The target was the beta subunit of translation initiation factor 2 from the DPANN group of archaea, possibly a single domain of the protein. Its sequence was: MDEYEKFLKRAQDKLPKDRLNKDRFVMPKLSSFIEGNKTVIKNIDDIAKTIRRDANHLIKFMAAELASQGVRSGMIITFIGKFPNSLANKKLEKYVVMFVLCPTCKKPDTTIIKIGRISFIKCEACGAKNPIV

The binder was a nanobody of 119 residues, which began as: QVQLAETGGGLVQPGGARTLSCAASESIFKNAILGWYRQAPGKPRELVAEIFTDGFIRYGDSLKGRFTISRDNAANTVNLQMNNLAPEDTALYYCNAFKYEGGSFETYWGQGTQVTVSS

Structure prediction before any mutation:
């Protein structure tokens, strides 16, 4: 444990690379390929399981980000349009930052809870609750 | 070597306004989610606002629409406009850059700028 003096001095820390997330979270990667005018993703359910989130929520997010419609057939999701694997993975990165990493501490130890009509990201590492609107 | 530099802090009267600015090096700013966090004495640090490269904005829970974040990609700056300030807004405000690069997430913090709202 480095001490950021605890930090912080923490606020004075000038690390050029973030070591806080490196040893805990490995970004999963979408396995996709282009078939005609469509993009096929084979492992969306495995990714949802890895990040502990609802696959349909992830699929809906991906559809919106790609400005496309997703059609599920079994474990395969197909989006209309030719989207490179790198673009699809960039959208997955956005999903993870928005819904999986704690907005406060950026650690992945989070769950989605609902209080009334509002969903929150609840962080088990720092205790913060951040709304998803 | 300072990679994020906050300016604009200081003493403010209740009800007043203030704009914080954070200048980032081009290499840190590029492809980064930029944000502002704050920490009041004796309290944990909390998110104030962050803005994604595509313009999506997320605000912290307690701000009630009084704060607005913006980014200037040409100047490599992120700004926080704070309106109707109250004593509970007194805190050390930090600029933050967060991005996924080279197989890992990278986080950069500025040194902080103090905002004090007199009671």
């Amino acid at each position: 444990m480095d001490e950021y003096e605890k930090f912080l001095k923490r606020a004075q820390d000038k690390l050029p690379k973030d070591r806080l997330n490196k040893d805990r979270f490995v970004m999963p990667k979408l396995s996709s390929f282009i078939e005609g005018n469509k993009t096929v993703i084979k492992n969306i359910d495995d990714i949802a399981k890895t990040i502990r989130r609802d696959a349909n929520h992830l699929i809906k997010f991906m559809a919106a980000e790609l400005a496309s419609q997703g059609v599920r057939s079994g474990m395969i999701i197909t989006f209309i349009g030719k989207f490179p694997n790198s673009l699809a993975n960039k959208k997955l990165e956005k999903y993870v930052v928005m819904f999986v990493l704690c907005p406060t501490c950026k650690k992945p130890d989070t769950t989605i809870i609902k209080i009334g009509r509002i969903s929150f990201i609840k962080c088990e590492a720092c205790g913060a609750k951040n709304p998803i609107v | 070597q300072v990679q994020l530099a906050e300016t604009g802090g200081g003493l403010v009267q209740p009800g007043g306004a203030r704009t914080l600015s954070c200048a980032a090096s081009e290499s840190i700013f590029k492809n980064a989610i930029l944000g502002w966090y704050r920490q009041a004495p004796g309290k944990p640090r909390e998110l104030v606002a962050e803005i994604f490269t595509d313009g999506f904005i997320r605000y912290g829970d307690s701000l009630k629409g009084r704060f607005t974040i913006s980014r200037d990609n040409a100047a490599n700056t992120v700004n926080l406009q704070m309106n109707n300030l109250a004593p509970e807004d007194t805190a050390l405000y930090y600029c933050n850059a967060f991005k996924y690069e080279g197989g890992s997430f990278e986080t950069y913090w500025g040194q902080g700028t103090q905002v004090t709202v007199s009671s």

The site comprised helical residues of the target, among them Glu93, Lys94, Val97 and Met98, and loops bearing Phe25, Met27, Leu101, Pro103, Thr104 and Lys106. Numbering is sequential along each chain and follows no antibody scheme. All structures and outcomes were computed predictions, and binding was never tested experimentally. Each round mutated the incumbent, the best design so far, and was judged against it.

Round 1 combined Ile33Phe in CDR1 with Tyr100Phe in CDR3 and gave a predicted gain. Ile33 had rested against the target's Val97, and the larger ring also reached Glu93. Phe100 kept the tyrosine's contacts with target Met27 and Glu93, so these did not require the hydroxyl. Broader packing on the helix may have helped, although neither mutation was tested alone. Both entered the incumbent.

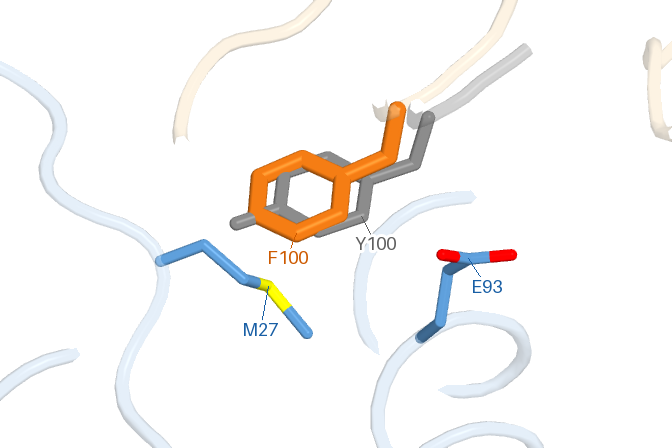
Tyr100Phe beside target Met27 and Glu93, with the old side chain gray, the new one orange and target residues blue. Here and below, any dashes link polar atoms that lie close in one sampled model; the text goes by what most predictions agree on, which may be fewer bonds.

In round 2, Glu50Trp in CDR2 and Phe105Met in CDR3 led to a predicted loss. Glu50 had formed a salt bridge with the target's Lys106, whereas tryptophan only lay against that lysine, Val97 and Pro103. Met105 met target Lys106 but left the hydrophobic patch of Phe25, Met27, Val96, Val97 and Leu101 that phenylalanine had covered. Either sacrifice could have contributed, and both mutations were discarded.

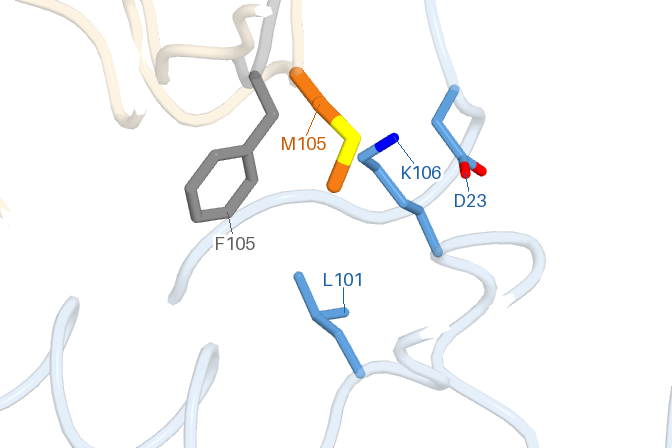
Phe105Met near target Asp23, Leu101 and Lys106, with the old binder laid onto the new pose.

Round 3 introduced Arg58Met in CDR2 with Phe98Trp and Phe105Tyr in CDR3, and the predicted loss was large. The variant could not be placed reliably on the target. Arg58 had donated hydrogen bonds to the backbone of target Val97 and Met98, which methionine cannot do. The bulkier rings may also have fitted poorly around target Leu101, which both phenylalanines had contacted. The incumbent stood.

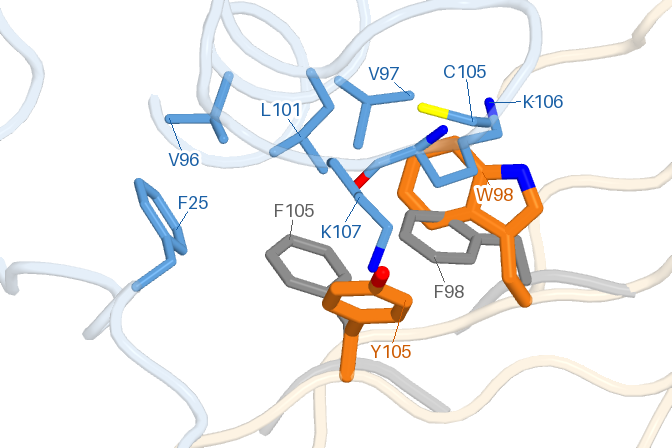
Phe105Tyr and Phe98Trp laid onto the earlier pose, near target Phe25, Val97, Leu101 and Lys106.

Phe52Ser and Phe56Ile in CDR2, with Ser104Arg in CDR3, produced a large predicted loss in round 4. Phe52 had covered the target's Lys94, Val97 and Met98, and serine engaged none of them consistently. Ile56 kept target Met98 but lost Lys94, while Arg104 found no lasting partner where serine had grazed target Asp23. Removing aromatic cover from the helix was the likeliest cause, and nothing was kept.

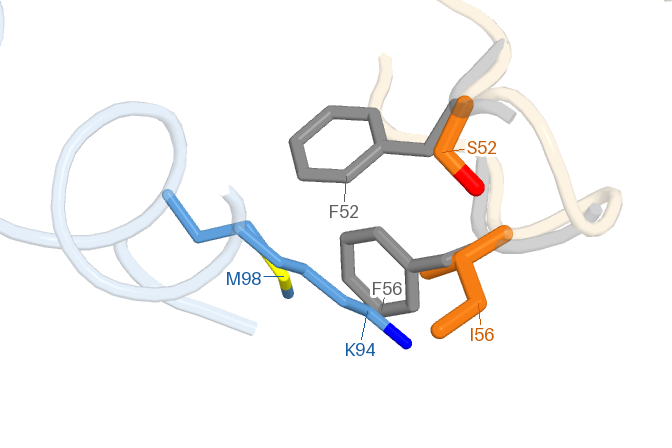
Phe56Ile and Phe52Ser at target Lys94 and Met98, with the old binder laid onto the new pose.

Round 5 brought Ile57Ala in CDR2 together with Ser104Asp and Glu106Leu in CDR3, for a predicted gain. Binder positions 57 and 106 had no stable target contact before or after, and Asp104 only brushed target Val26, so direct contacts did not explain the result. The binder did settle differently: its framework Tyr37 gained a hydrogen bond to target Lys106, Phe100 reached Phe25, and Phe98 exchanged Leu101 for Val97. Meanwhile its Phe105 withdrew from target Phe25 and Met27. All three mutations were carried forward.

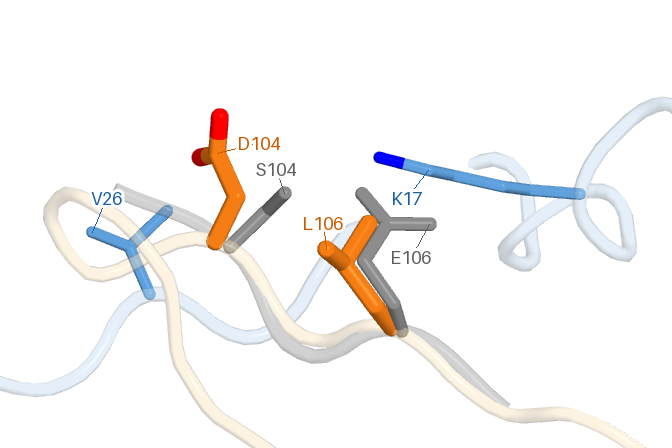
Glu106Leu and Ser104Asp with target Lys17 and Val26, the old binder laid onto the new pose.

Arg58Leu, made alone in round 6, caused a large predicted loss and was rejected. No dependable model of the complex emerged. The arginine had lain against target Pro103 and bonded to the backbone of Val97 and Met98, despite the nearby positive charge of Lys106. Leucine, like methionine earlier, has no side-chain donor, which suggested that those hydrogen bonds anchored the binder.

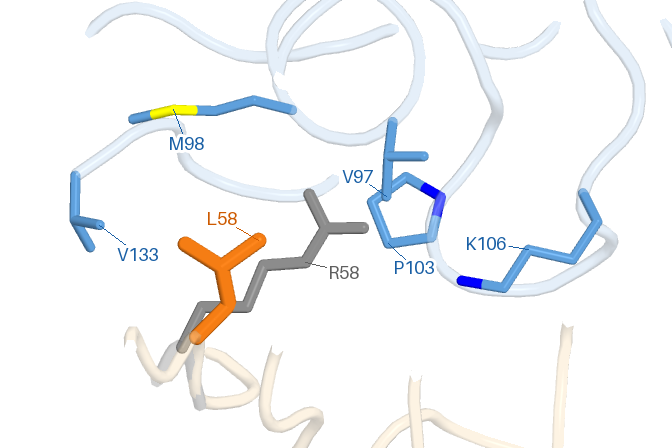
Arg58Leu laid onto the earlier pose, near target Val97, Met98, Pro103 and Lys106.

Round 7 tested Phe33Arg, with a large predicted loss. The phenylalanine had lain across target Glu93 and Val97, and with arginine the binder's placement became uncertain. Although arginine could in principle pair with the glutamate, a charged group was probably a poor cover for the valine. Phe33 stayed.

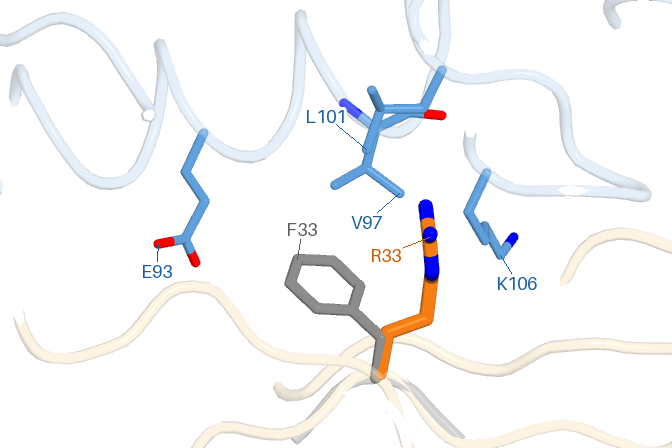
Phe33Arg laid onto the earlier pose, near target Glu93, Val97, Leu101 and Lys106.

A predicted loss followed Asp54Glu in CDR2 in round 8. Both acids formed a salt bridge with the target's Lys94, and glutamate even avoided the aspartate's closeness to the like-charged target Glu65. The contacts therefore did not account for the loss, although a longer, more flexible side chain can cost more to hold in place. Asp54 was retained.

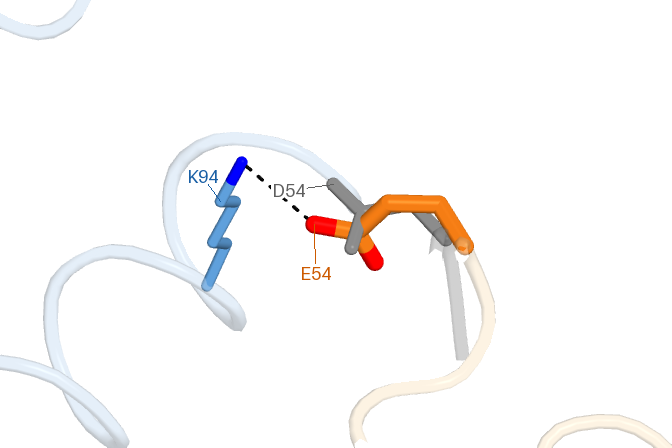
Asp54Glu beside target Lys94.

In round 9, Thr107His in CDR3 left the prediction essentially unchanged. Threonine had touched the target's Asp18, histidine leaned on Lys106 instead, and the binder's Phe56 lost contact with target Val133. The exchange appeared to be an even one, and the incumbent remained.

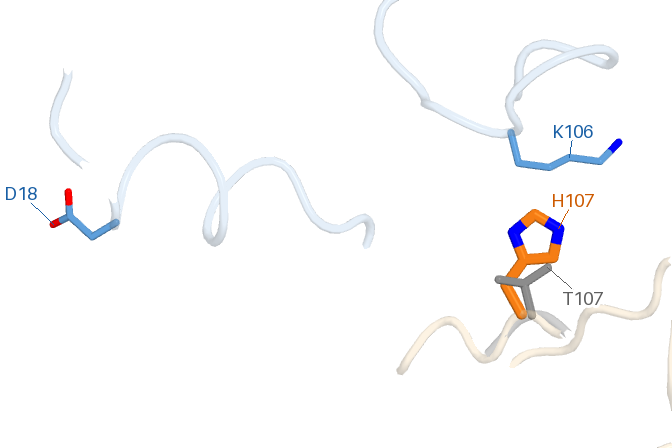
Thr107His with target Asp18 and Lys106.

Round 10 made the single mutation Glu50Arg, and a large predicted loss resulted. The salt bridge to target Lys106 became an encounter between positive charges. Arg50 found a hydrogen bond to the backbone of target Pro103, but the binder moved, Tyr37 lost target Thr104 and Lys106, and Arg58 lost its bond to Val97. The reversed charge seemed to have disturbed the whole polar network, and Glu50 was kept.

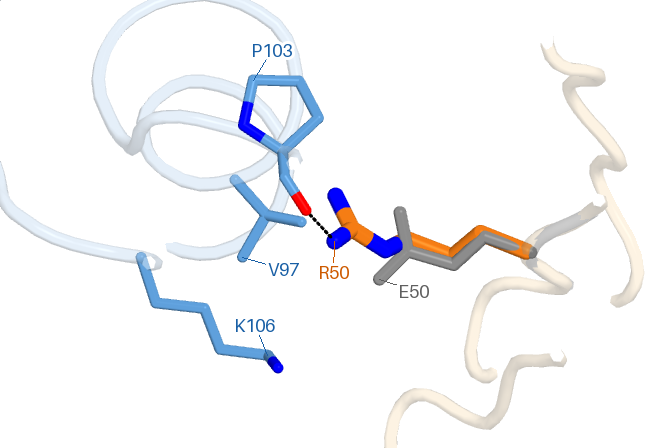
Glu50Arg near target Val97, Pro103 and Lys106, with the old binder laid onto the new pose.

Phe105Gln, in round 11, gave neither a predicted gain nor a loss. By then the phenylalanine rested only on target Lys106, and glutamine made glancing contact with that residue and Leu101. The ring thus appeared dispensable in this arrangement, but the incumbent was not displaced.

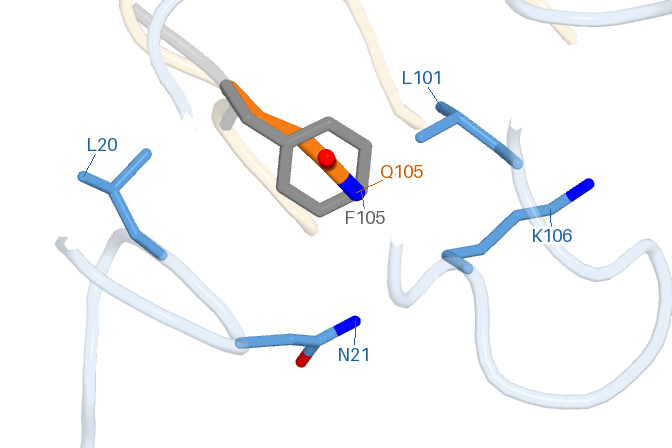
Phe105Gln near target Leu20, Asn21, Leu101 and Lys106, with the old binder laid onto the new pose.

Round 12 paired Ile28Gln in CDR1 with Phe98Glu, and the predicted loss was large. Binder position 28 had no regular partner in either form. Phe98 had sat against target Val97 and Lys106, whereas glutamate held neither, despite being opposite in charge to the lysine. Binder residues 33, 37 and 100 also lost contacts. The missing ring was the more plausible cause, and both mutations were dropped.

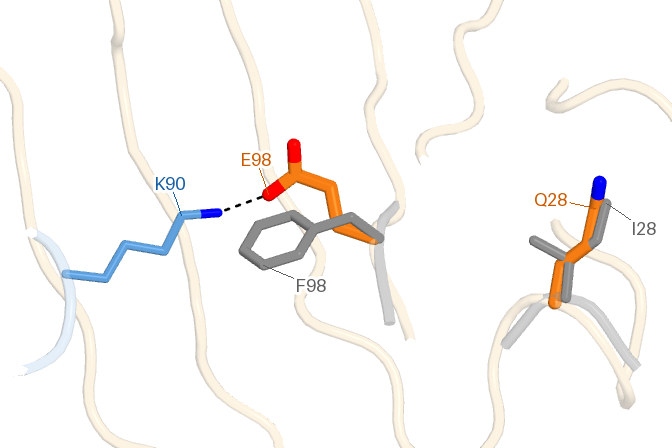
Phe98Glu and Ile28Gln with target Lys90, the old binder laid onto the new pose.

For round 13, Phe33Val, Phe105Leu and Thr107Asn together yielded a large predicted loss. Val33 no longer reached target Glu93 or Val97. Leu105 traded target Lys106 for Leu101, and Asn107 replaced the contact with Asp18 by a main-chain hydrogen bond to Asn21. Because positions 105 and 107 had tolerated other substitutions, suspicion fell mainly on the smaller residue at 33. None was adopted.

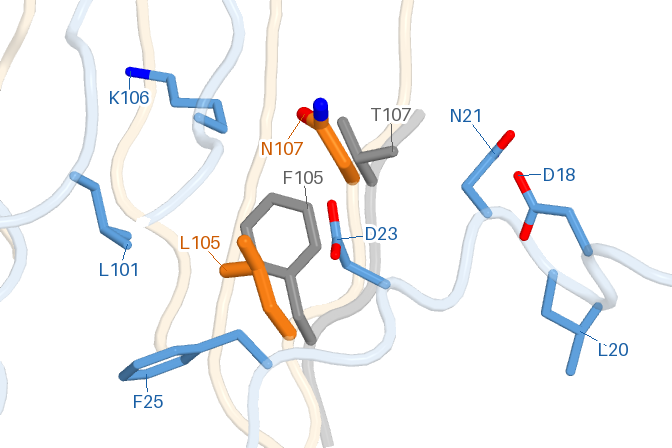
Phe105Leu and Thr107Asn near target Asp18, Asn21, Leu101 and Lys106.

Round 14 joined Phe52Leu with Tyr108His in CDR3 and ended in a predicted loss. Leucine preserved the contacts with target Lys94 and Met98 but not Val97, and binder Phe33 slipped away from target Glu93. Neither residue at binder position 108 engaged the target consistently. Leucine was probably only a partial substitute for the ring, and the incumbent held.

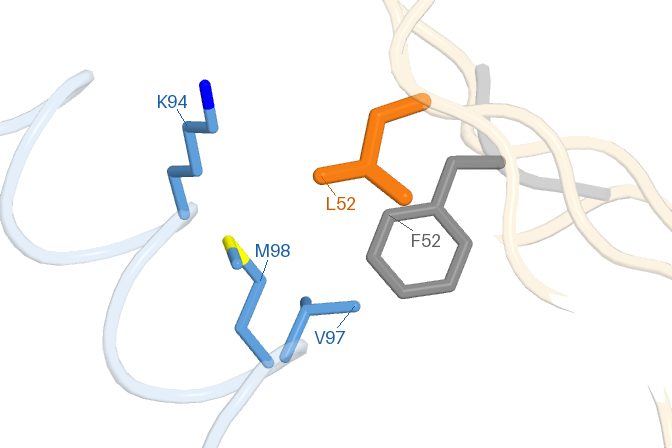
Phe52Leu against target Lys94, Val97 and Met98.

Round 15 tested Phe105Pro, with a predicted gain. Proline gave up the contact with target Lys106 and only skimmed Phe25, but the binder's Phe98 regained target Leu101, while Phe56 lost Val133. Since glutamine had been neutral here, removing the aromatic ring was unlikely to be the whole explanation. Proline restricts the backbone and may have held CDR3 in a favorable shape. This variant became the incumbent.

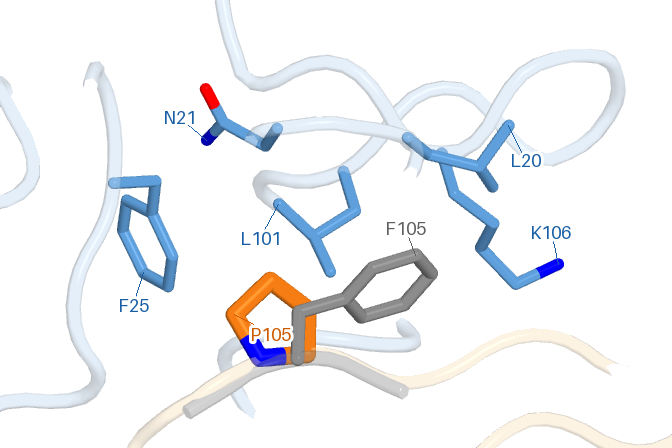
Phe105Pro near target Phe25, Leu101 and Lys106.

In round 16, Asp54Gly and Tyr59Leu in CDR2, along with Phe98Tyr, incurred a large predicted loss. Gly54 bonded through its backbone to target Glu93 but could not keep the salt bridge to Lys94. Leu59 lost a faint contact with target Pro131, and Tyr98 retained Lys106 without Val97 or Leu101. As the binder shifted, its Thr53 gained hydrogen bonds to target Glu93, while Tyr37 let go of Pro103, Thr104 and Lys106. The new bonds evidently did not compensate, and the set was discarded.

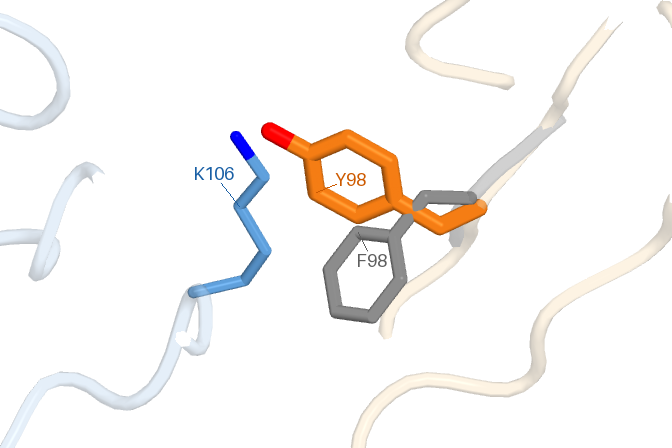
Phe98Tyr beside target Lys106, with the old binder laid onto the new pose.

Round 17 combined Tyr59Met, Phe98Gln and, in CDR3, Gly103Lys, again with a large predicted loss. Gln98 kept target Leu101 but lost Val97 and Lys106, and Met59 lost the light touch on Pro131. Lys103 preserved glycine's main-chain hydrogen bond to target Met27 and added contact with Val26. Poorer hydrophobic packing at binder position 98 was a reasonable but unproven explanation. The incumbent was unchanged.

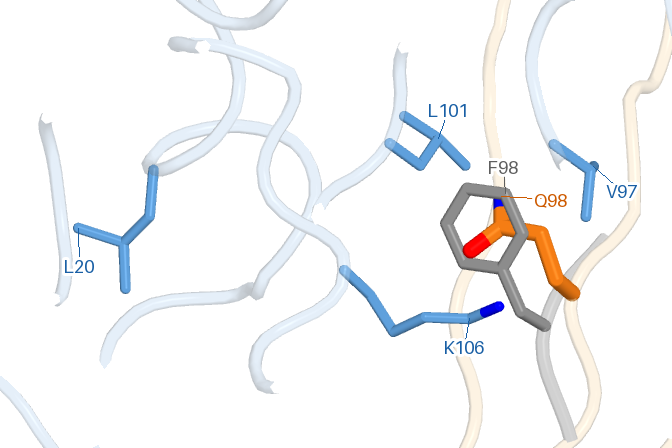
Phe98Gln near target Leu20, Val97, Leu101 and Lys106.

Glu50Arg returned in round 18 with Leu106Asp and Tyr108Leu, and the predicted loss was large. The complex could not be modelled with confidence. Binder residues 106 and 108 had made no persistent target contact, whereas Glu50 had paired with target Lys106. The charge reversal, already damaging alone, may have been sufficient, and the variant was rejected.

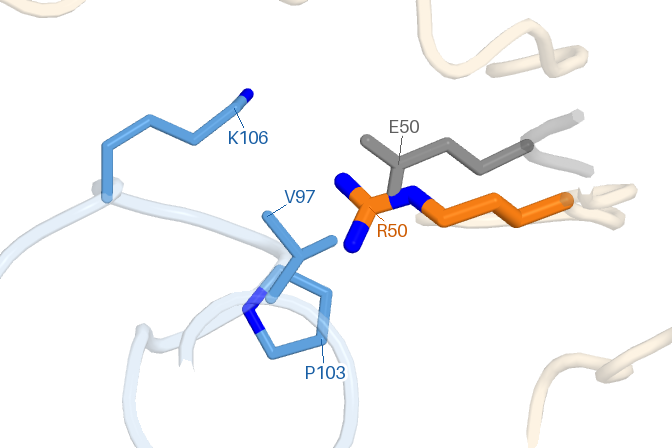
Glu50Arg near target Val97, Pro103 and Lys106.

The best design overall was that of round 15, carrying Ile33Phe, Ile57Ala, Tyr100Phe, Ser104Asp, Phe105Pro and Glu106Leu. It represented a large predicted gain over the start, and its interface was modelled with confidence. Its sequence was: QVQLAETGGGLVQPGGARTLSCAASESIFKNAFLGWYRQAPGKPRELVAEIFTDGFARYGDSLKGRFTISRDNAANTVNLQMNNLAPEDTALYYCNAFKFEGGDPLTYWGQGTQVTVSS

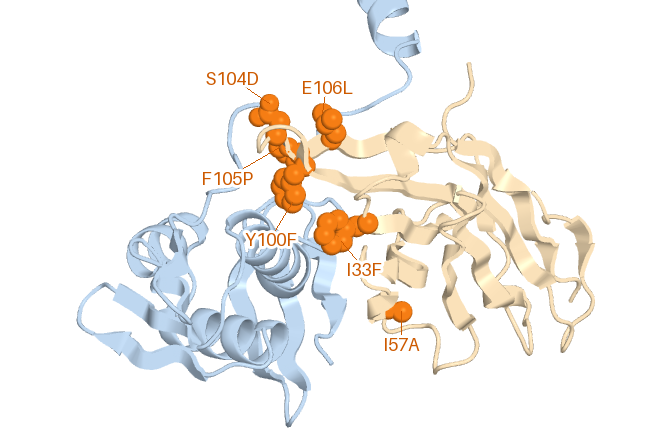
The final complex, with the target pale blue, the binder pale orange and side chains that differ from the start as orange spheres.

Taken together, the predictions favored aromatic cover over the target's hydrophobic surface around Val97. Binder Phe33, Phe52, Phe98 and Phe100 converged on that valine, Phe52 and Phe56 covered target Lys94 and Met98, and Phe98 and Phe100 extended to Leu101, Phe25 and Met27. The favored polar residues were Glu50 facing target Lys106, the short acid Asp54 facing Lys94, Arg58 bonding to the backbone of Val97 and Met98, and Tyr37 bonding to Lys106 and the backbone of Pro103. At binder position 105, proline was preferred despite making little contact.

The predictions argued against a positive charge at binder position 50 or 33, an aliphatic residue at 58 and a longer acid at 54. They also disfavored shrinking the rings at 33 and 52 or replacing Phe98, although those changes were only made in combination with others. On this evidence, a binder should preserve the aromatic core and its polar anchors, and seek gains in the residues that shape the surrounding loops.